# An antibody Fv against the molybdopterin synthase catalytic subunit

The target, the molybdopterin synthase catalytic subunit from Fulvivirga: MIKITELPLSPEDVMSTVYDNDAGAVNVYVGTAKVYNQDKKVVRLEYEVDIDQAIEVIEKIIEEMKDKWPVHHVTIHHRSGVLTLGEVEVVIAVSAIEAKESFAACEYAVEALRKADVIKKNEIYAEGEELHK

The starting antibody Fv: VH: EVQLVESGPSLVKPSQTLSLTCSVTGDSVTRGYWNWIRKFPGNKLEFMGYIRYSGRTKYKPSLKSRISITRDTSKNQYFLQLNSVTAEDTATYYCARTGAINGILSHAMDYWGQGTSVTVSS VL: DIQMTQTTSSLSASLGDGITISCRASQDFTKGLNWYQQKPDGTVKLLIYYDNLLYSGVPSRFSGSGSGTDYSLTISNLEQEDIATYFCQQSYDLPFTFGGGTKLEIK

Predicted complex (target, then binder):
């Protein structure tokens, strides 16, 4: 399942979507907004996204994960719009028979999502400075 | 604004191949998922399979040996072939889209064609 | 495969009433339950997706509820246009599966 939303994310809700009676492991990655970037205080984050394009890319990532590892369910929720500090930016949950595969698949998803660059992050600093990504 | 229209024969003889076309306007068959569903006499609905944006397909396991779903991206159409039909394949056939709804991809089918009735009989 | 069961095959109700249509899954899931309306003319429309989210353009008198194995569609303040057959469907696991349908008649 995939969700891109301006509403706050719930790691508990995401984790609940991947339970399977046959899964021996669930791995959950929770990415949060940083307070500082290179000694500059981040005041807020703004995400730019073409939702349809981002969903297609994320779905491709999930398909690759299922081709590479015997995972059961994968859910990815990502924030869009404006975030304040400490808010959850992304949640990735993976269920698999074995813990090893859930870790490997989850790590793949984190890296693949970062490389795809389909959800563009803008950091807003206390003095109005902005870093792209 | 998305519209799907099924077309094809209304009568097919046993052991022949059923071939149906879904013509799509208002969206591209290269995005999202494009499903075939059928409704049997007695109101039972059956998901048959889909073709997705990549051109890859998924089929209901019981149909896998007889079914093929393909597309023509230049005409914005996708197709159902069902081989070796019997009277049990008599149904109304629907094409339907799956896409993101308010940023959520949960595989709900948000646009359906009107359906086309197919009878398999000698 | 996940089997979806609608034990009530038909309902009869009066204009202005509220009704609830039940759907049971053979195994637990979440965020994969959808509801469809099929009018007598054969037209099919999505009503509810993601267990309980209202599809755009659907009147707010429709609502979805439930979790796990037990799901419900509620229609309040029934109108003549609500004469239809209602299907639940799970899209959590392939193959996707439908309930047997519940036909609503207005008496």
């Amino acid at each position: 399942m995939i969700k891109i939303t301006e509403l706050p994310l719930s790691p508990e809700d995401v984790m609940s979507t991947v339970y399977d009676n046959d899964a021996g492991a669930v791995n959950v990655y929770v990415g949060t907004a940083k307070v500082y970037n290179q000694d500059k205080k981040v005041v807020r984050l703004e995400y730019e996204v073409d939702i349809d394009q981002a969903i297609e890319v994320i779905e491709k990532i999930i398909e690759e994960m299922k081709d590479k590892w015997p995972v059961h369910h994968v859910t990815i929720h990502h924030r869009s719009g404006v975030l304040t500090l400490g808010e959850v930016e992304v949640v990735i949950a993976v269920s698999a028979i074995e813990a090893k595969e859930s870790f490997a698949a989850c790590e793949y998803a984190v890296e693949a999502l970062r490389k795809a660059d389909v959800i563009k992050k803008n950091e807003i600093y206390a003095e109005g400075e902005e870093l792209h990504k | 604004e998305v519209q799907l229209v099924e077309s094809g024969p209304s009568l097919v003889k046993p052991s022949q191949t059923l071939s149906l076309t879904c013509s799509v306007t208002g969206d591209s068959v290269t995005r999202g998922y494009w499903n075939w569903i059928r409704k049997f006499p007695g109101n039972k609905l059956e998901f048959m399979g889909y073709i997705r944006y990549s051109g890859r397909t998924k089929y209901k396991p019981s149909l896998k040996s007889r079914i093929s779903i393909t597309r023509d991206t230049s005409k914005n159409q996708y197709f159902l072939q069902l081989n070796s039909v019997t009277a049990e394949d008599t149904a109304t056939y629907y094409c339907a889209r799956t896409g993101a709804i308010n940023g959520i991809l949960s595989h709900a089918m948000d646009y359906w064609g009107q359906g086309t009735s197919v009878t398999v009989s000698s | 495969d996940i089997q979806m069961t609608q034990t009530t095959s038909s309902l009869s109700a009066s204009l202005g009433d509220g009704i609830t249509i039940s759907c049971r899954a053979s195994q637990d899931f979440t965020k994969g339950l959808n509801w469809y309306q099929q009018k007598p003319d054969g037209t099919v429309k999505l009503l509810i997706y993601y267990d309980n989210l209202l599809y755009s353009g659907v009147p707010s008198r429709f609502s979805g509820s439930g979790s796990g194995t037990d799901y419900s569609l509620t229609i309040s303040n029934l109108e003549q246009e609500d004469i239809a057959t209602y299907f639940c469907q799970q899209s959590y696991d392939l193959p996707f599966t439908f309930g047997g349908g519940t036909k609503l008649e207005i008496k």

The site joined the target's N-terminal strand (M1 to I4), the stretch from S16 to D20, the nearby H73 and H77, and a helix bearing I55, E56, E59, E63 and D67. The heavy chain met the helix and the N-terminal strand, while the light chain covered M1, the S16 stretch and the histidines.

Antibody residues are labelled heavy or light and numbered sequentially along each chain; unlabelled contact partners belong to the target. Every structure here, and every gain, loss or tie, was computed rather than measured.

## The acidic helix and the light-chain rim

The first variant combined heavy Y53F with light T30S and was superior to the starting design by the score. In CDR-H2, heavy Y53 had packed against E59; without its hydroxyl, the ring also lay against E56. In CDR-L1, light T30 had rested on S16 and T17, whereas serine hydrogen-bonded to S16 and still touched T17. Either change could have supplied the gain, and the pair became the current lead.

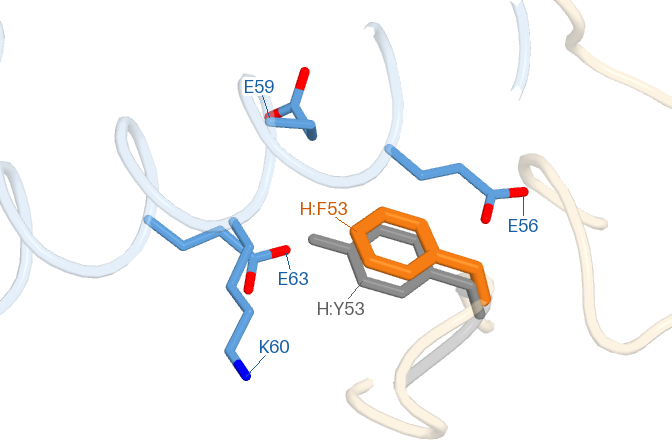
Heavy Y53F beside E56, E59, K60 and E63, with the old side chain gray, the new one orange and target residues blue. In every panel, a dashed line is a polar contact in that particular model; the discussion ignores those that don't recur across predictions.

Heavy R31K together with light D93L scored as inferior to the current lead. In that lead, heavy R31 of CDR-H1 only grazed E56 and light D93 of CDR-L3 only grazed H73, and their replacements did likewise. Light S30 lost its packing on T17, while heavy S54, R56 and A100 gained helix contacts. These shifts did not clearly explain the decline or assign it to either mutation.

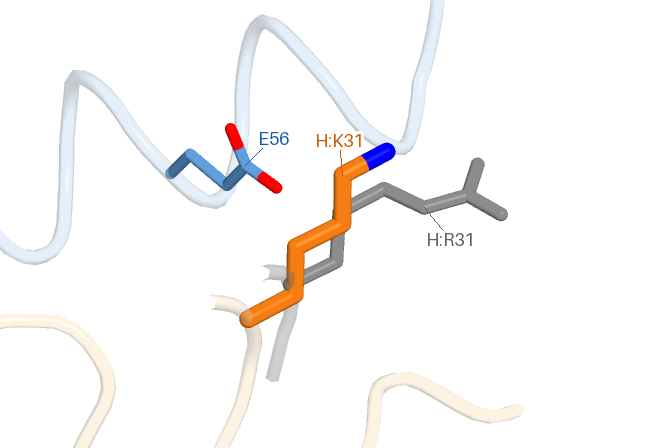
Heavy R31K beside target E56.

With heavy A100M, the score was far inferior. The CDR-H3 alanine had sat just within reach of D52 and I55, and the methionine variant could not be placed reliably on the target. A long side chain probably had too little room against the helix.

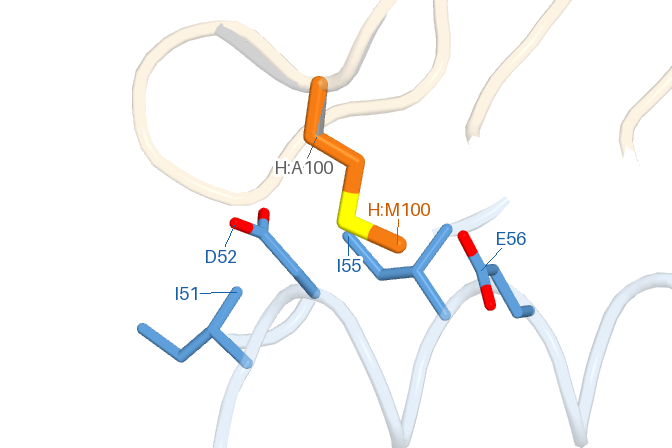
Heavy A100M, laid onto the earlier design's pose, near I51, D52, I55 and E56.

## CDR-L3 and the surface around H73

Light Y92F left the score essentially unchanged and was not adopted. The tyrosine had hydrogen-bonded to H73 and to the backbone of T17 and Y19, and had packed against T17 and H73. Phenylalanine retained only the packing on H73. The hydroxyl thus seemed dispensable, perhaps because its bonds only just repaid the cost of removing it from water.

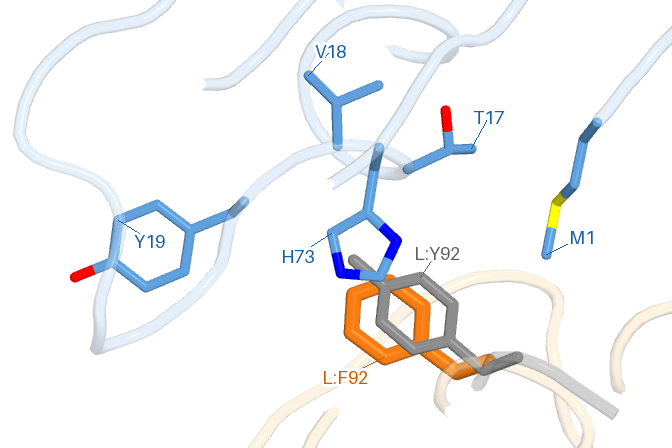
Light Y92F among M1, T17, V18, Y19 and H73.

Light Y92Q proved inferior by the score. Although glutamine can form hydrogen bonds, it reproduced none of the tyrosine's and merely brushed H73. A flexible amide was apparently a poor substitute for a flat ring.

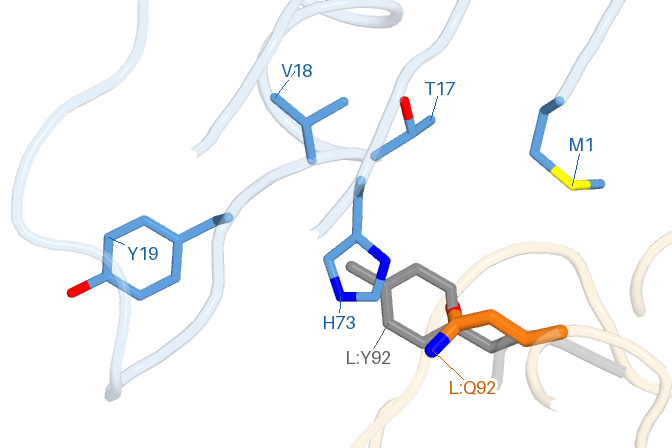
Light Y92Q among M1, T17, V18, Y19 and H73.

A far inferior score followed light Y92S. No dependable bound arrangement emerged to replace the tyrosine's contacts with T17, Y19 and H73. Serine kept a hydroxyl but presumably had neither the reach nor the surface to span this patch.

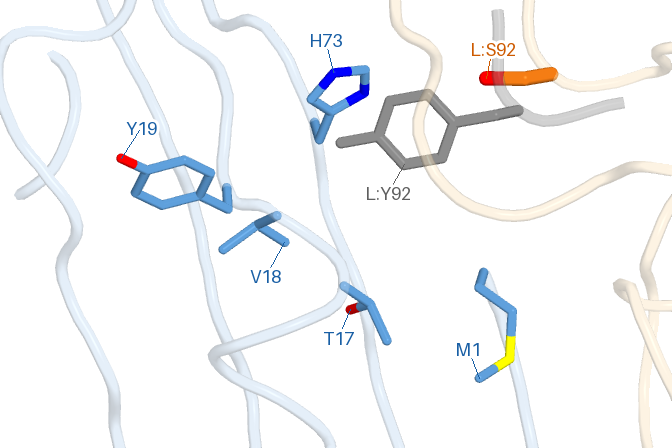
Light Y92S among M1, T17, V18, Y19 and H73.

At the next position, light D93I was inferior by the score. Isoleucine packed on H73, which the aspartate had scarcely reached, and removed a negative charge that had lain near D20 in the starting design. Both changes looked helpful, so the contacts left the result unexplained.

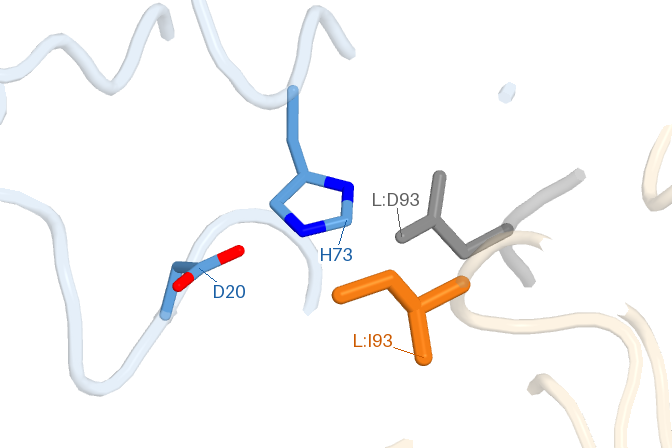
Light D93I near D20 and H73.

The score rated light Y92L far inferior to the current lead. Leucine packed on M1 and gave up the tyrosine's contacts with T17, Y19 and H73. Light S30 also slipped off T17, although heavy A100 gained packing on I55. Taken with the other replacements, this suggested that light 92 needed an aromatic ring and that hydrophobicity alone was insufficient.

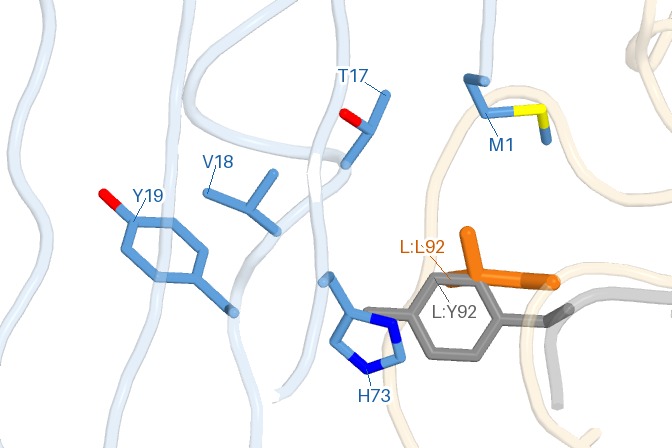
Light Y92L among M1, T17, V18, Y19 and H73.

## The N-terminal strand and its flanks

Heavy L105F gave an inferior score. In CDR-H3, the leucine had made a backbone-to-backbone hydrogen bond with I2 and packed against both I2 and I55, linking strand and helix. Phenylalanine kept the bond and the I55 contact but traded packing on I2 for E59, while heavy R56 gained packing on E63. The branched leucine probably fitted the two isoleucines better than a broad ring did.

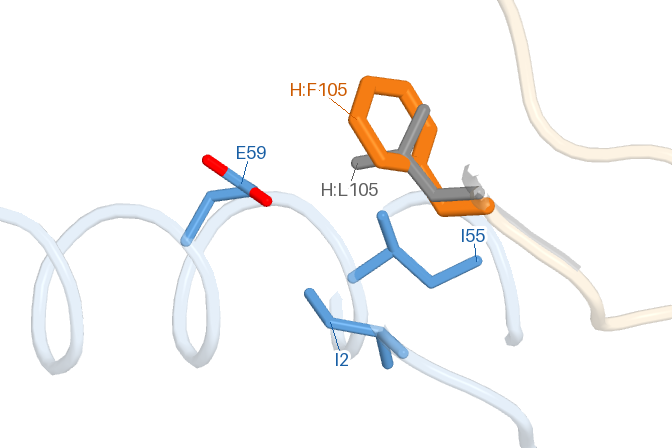
Heavy L105F near I2, I55 and E59.

Light S30Y was on a par with the current lead, which stayed in place. Serine's hydrogen bond to S16 gave way to one with D13, and the ring lay across D13, S16 and T17. Elsewhere, heavy R31 formed a salt bridge with E56, heavy F53 shifted from E56 to K60, and heavy A100 met I55. This edge evidently had room for a large residue, but the added contact brought no net benefit.

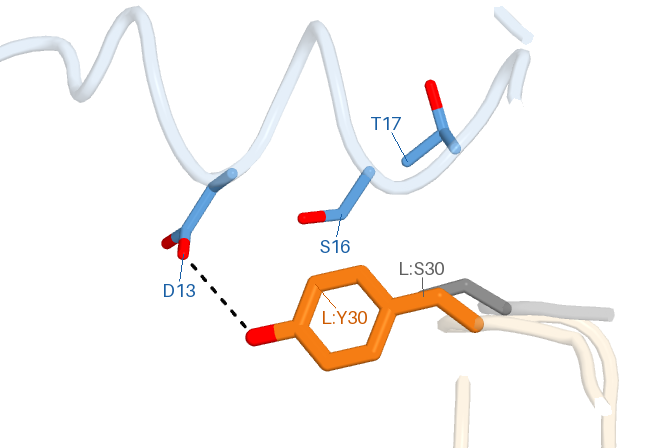
Light S30Y beside D13, S16 and T17.

Heavy R56Y was inferior according to the score. The CDR-H2 arginine had formed salt bridges with E63 and D67, whereas tyrosine made no lasting contact with the target. Losing a positive charge opposite two carboxylates was the likely cost.

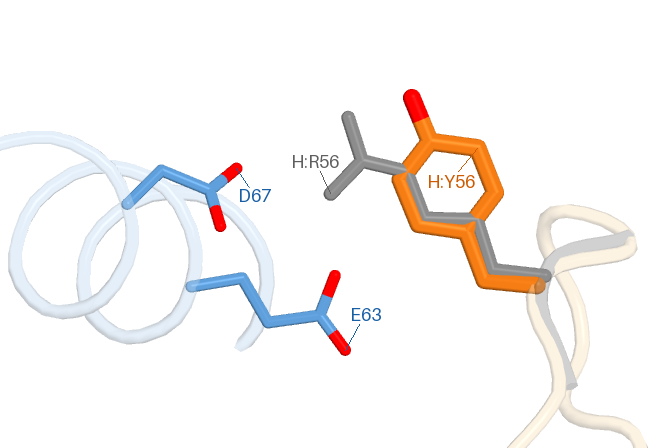
Heavy R56Y near E63 and D67.

Pairing heavy I104L with light S30Y produced an inferior score. Leucine packed on K3 as isoleucine had, and light Y30 again reached D13, S16 and T17, but light Y50 lost its hydrogen bond to H77. Since light S30Y alone had been neutral, suspicion fell on heavy I104L or on the combination. Isoleucine's β-branch may have better suited a loop paired with a target strand.

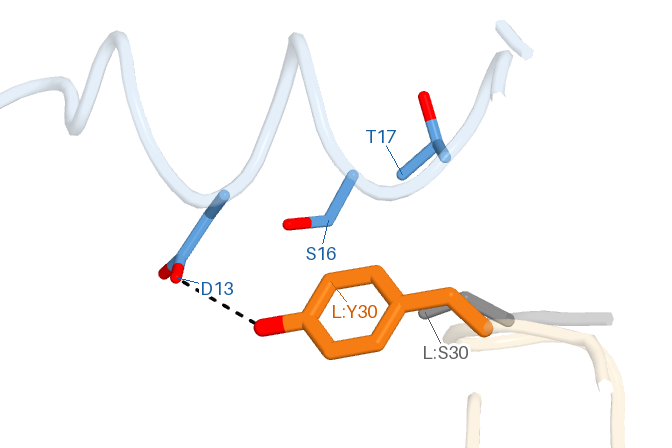
Light S30Y, from the variant also carrying heavy I104L, beside D13, S16 and T17.

Heavy L105P came out far inferior by the score. The variant had no trustworthy docked structure. Proline lacks an amide hydrogen and restricts the backbone, so it probably disrupted the pairing with I2, besides removing the side chain that had covered I2 and I55.

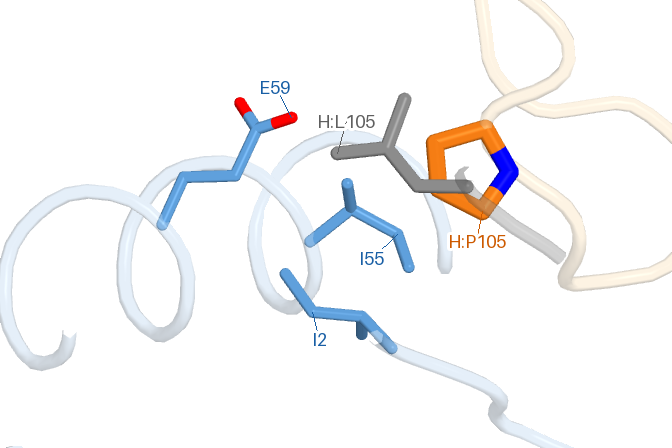
Heavy L105P near I2, I55 and E59.

## CDR-H2 and the periphery of the site

By the score, heavy R56K was superior, and it became the current lead. Lysine kept the arginine's salt bridge with D67 but not the one with E63. Heavy F53 moved from E56 to pack on K60 and E63, and heavy R31 formed a salt bridge with E56. The smaller cationic group may have let the loop settle differently on the helix while preserving the charge that tyrosine had lacked.

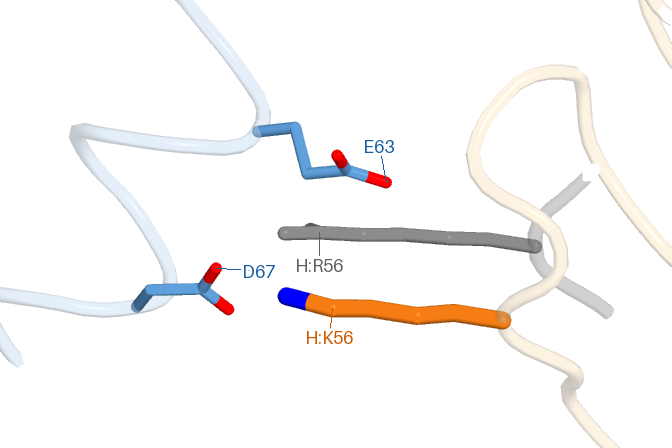
Heavy R56K near E63 and D67.

Heavy K58Y with light F96Y scored as superior to that lead and replaced it. Neither position, in CDR-H2 and CDR-L3 respectively, touched the target consistently before or after. Heavy S106 gained packing on M1, while heavy Y33 lost its hydrogen bond to E59. The effect may have been indirect, through loop support, and could not be credited to either mutation alone.

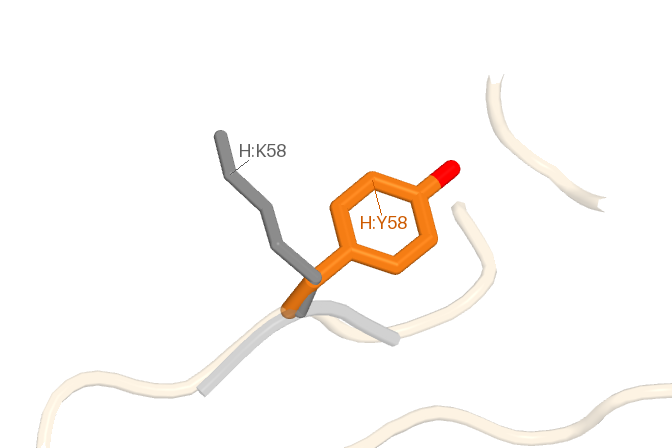
Heavy K58Y, with no target residue close enough to be drawn.

## The interface as a whole

The best design carried heavy Y53F, R56K and K58Y with light T30S and F96Y. It was far superior to the start by the score, and its interface was modelled with confidence.

Its sequence: VH: EVQLVESGPSLVKPSQTLSLTCSVTGDSVTRGYWNWIRKFPGNKLEFMGYIRFSGKTYYKPSLKSRISITRDTSKNQYFLQLNSVTAEDTATYYCARTGAINGILSHAMDYWGQGTSVTVSS VL: DIQMTQTTSSLSASLGDGITISCRASQDFSKGLNWYQQKPDGTVKLLIYYDNLLYSGVPSRFSGSGSGTDYSLTISNLEQEDIATYFCQQSYDLPYTFGGGTKLEIK

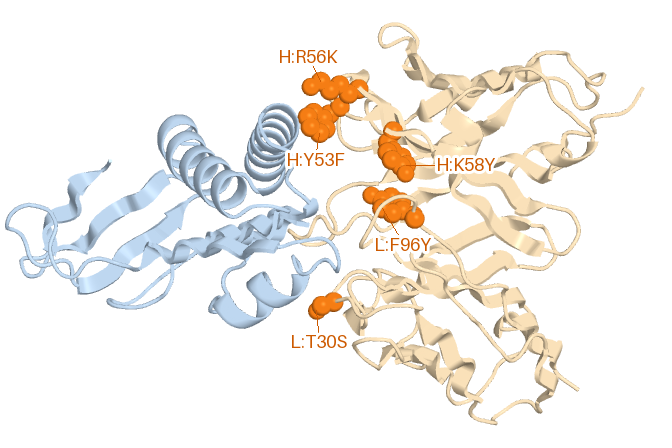
The final complex, with the target pale blue, the binder pale orange and side chains that differ from the start as orange spheres.

The predictions favored a CDR-H3 whose backbone paired with the target's N-terminal strand, heavy G103 with I4 and heavy L105 with I2. Around that pairing, they preferred a small residue at heavy 100, isoleucine at heavy 104 and leucine at heavy 105. Along the acidic helix, the best model set heavy R31, R52 and K56 against E56, E63 and D67, with heavy F53 lying on the helix between them. On the light chain, position 92 called for an aromatic ring against H73, whereas position 30 accepted serine or tyrosine.

The predictions disfavored added bulk at heavy 100, proline or phenylalanine at heavy 105, loss of the positive charge at heavy 56, non-aromatic residues at light 92 and a branched hydrophobic residue in place of light D93.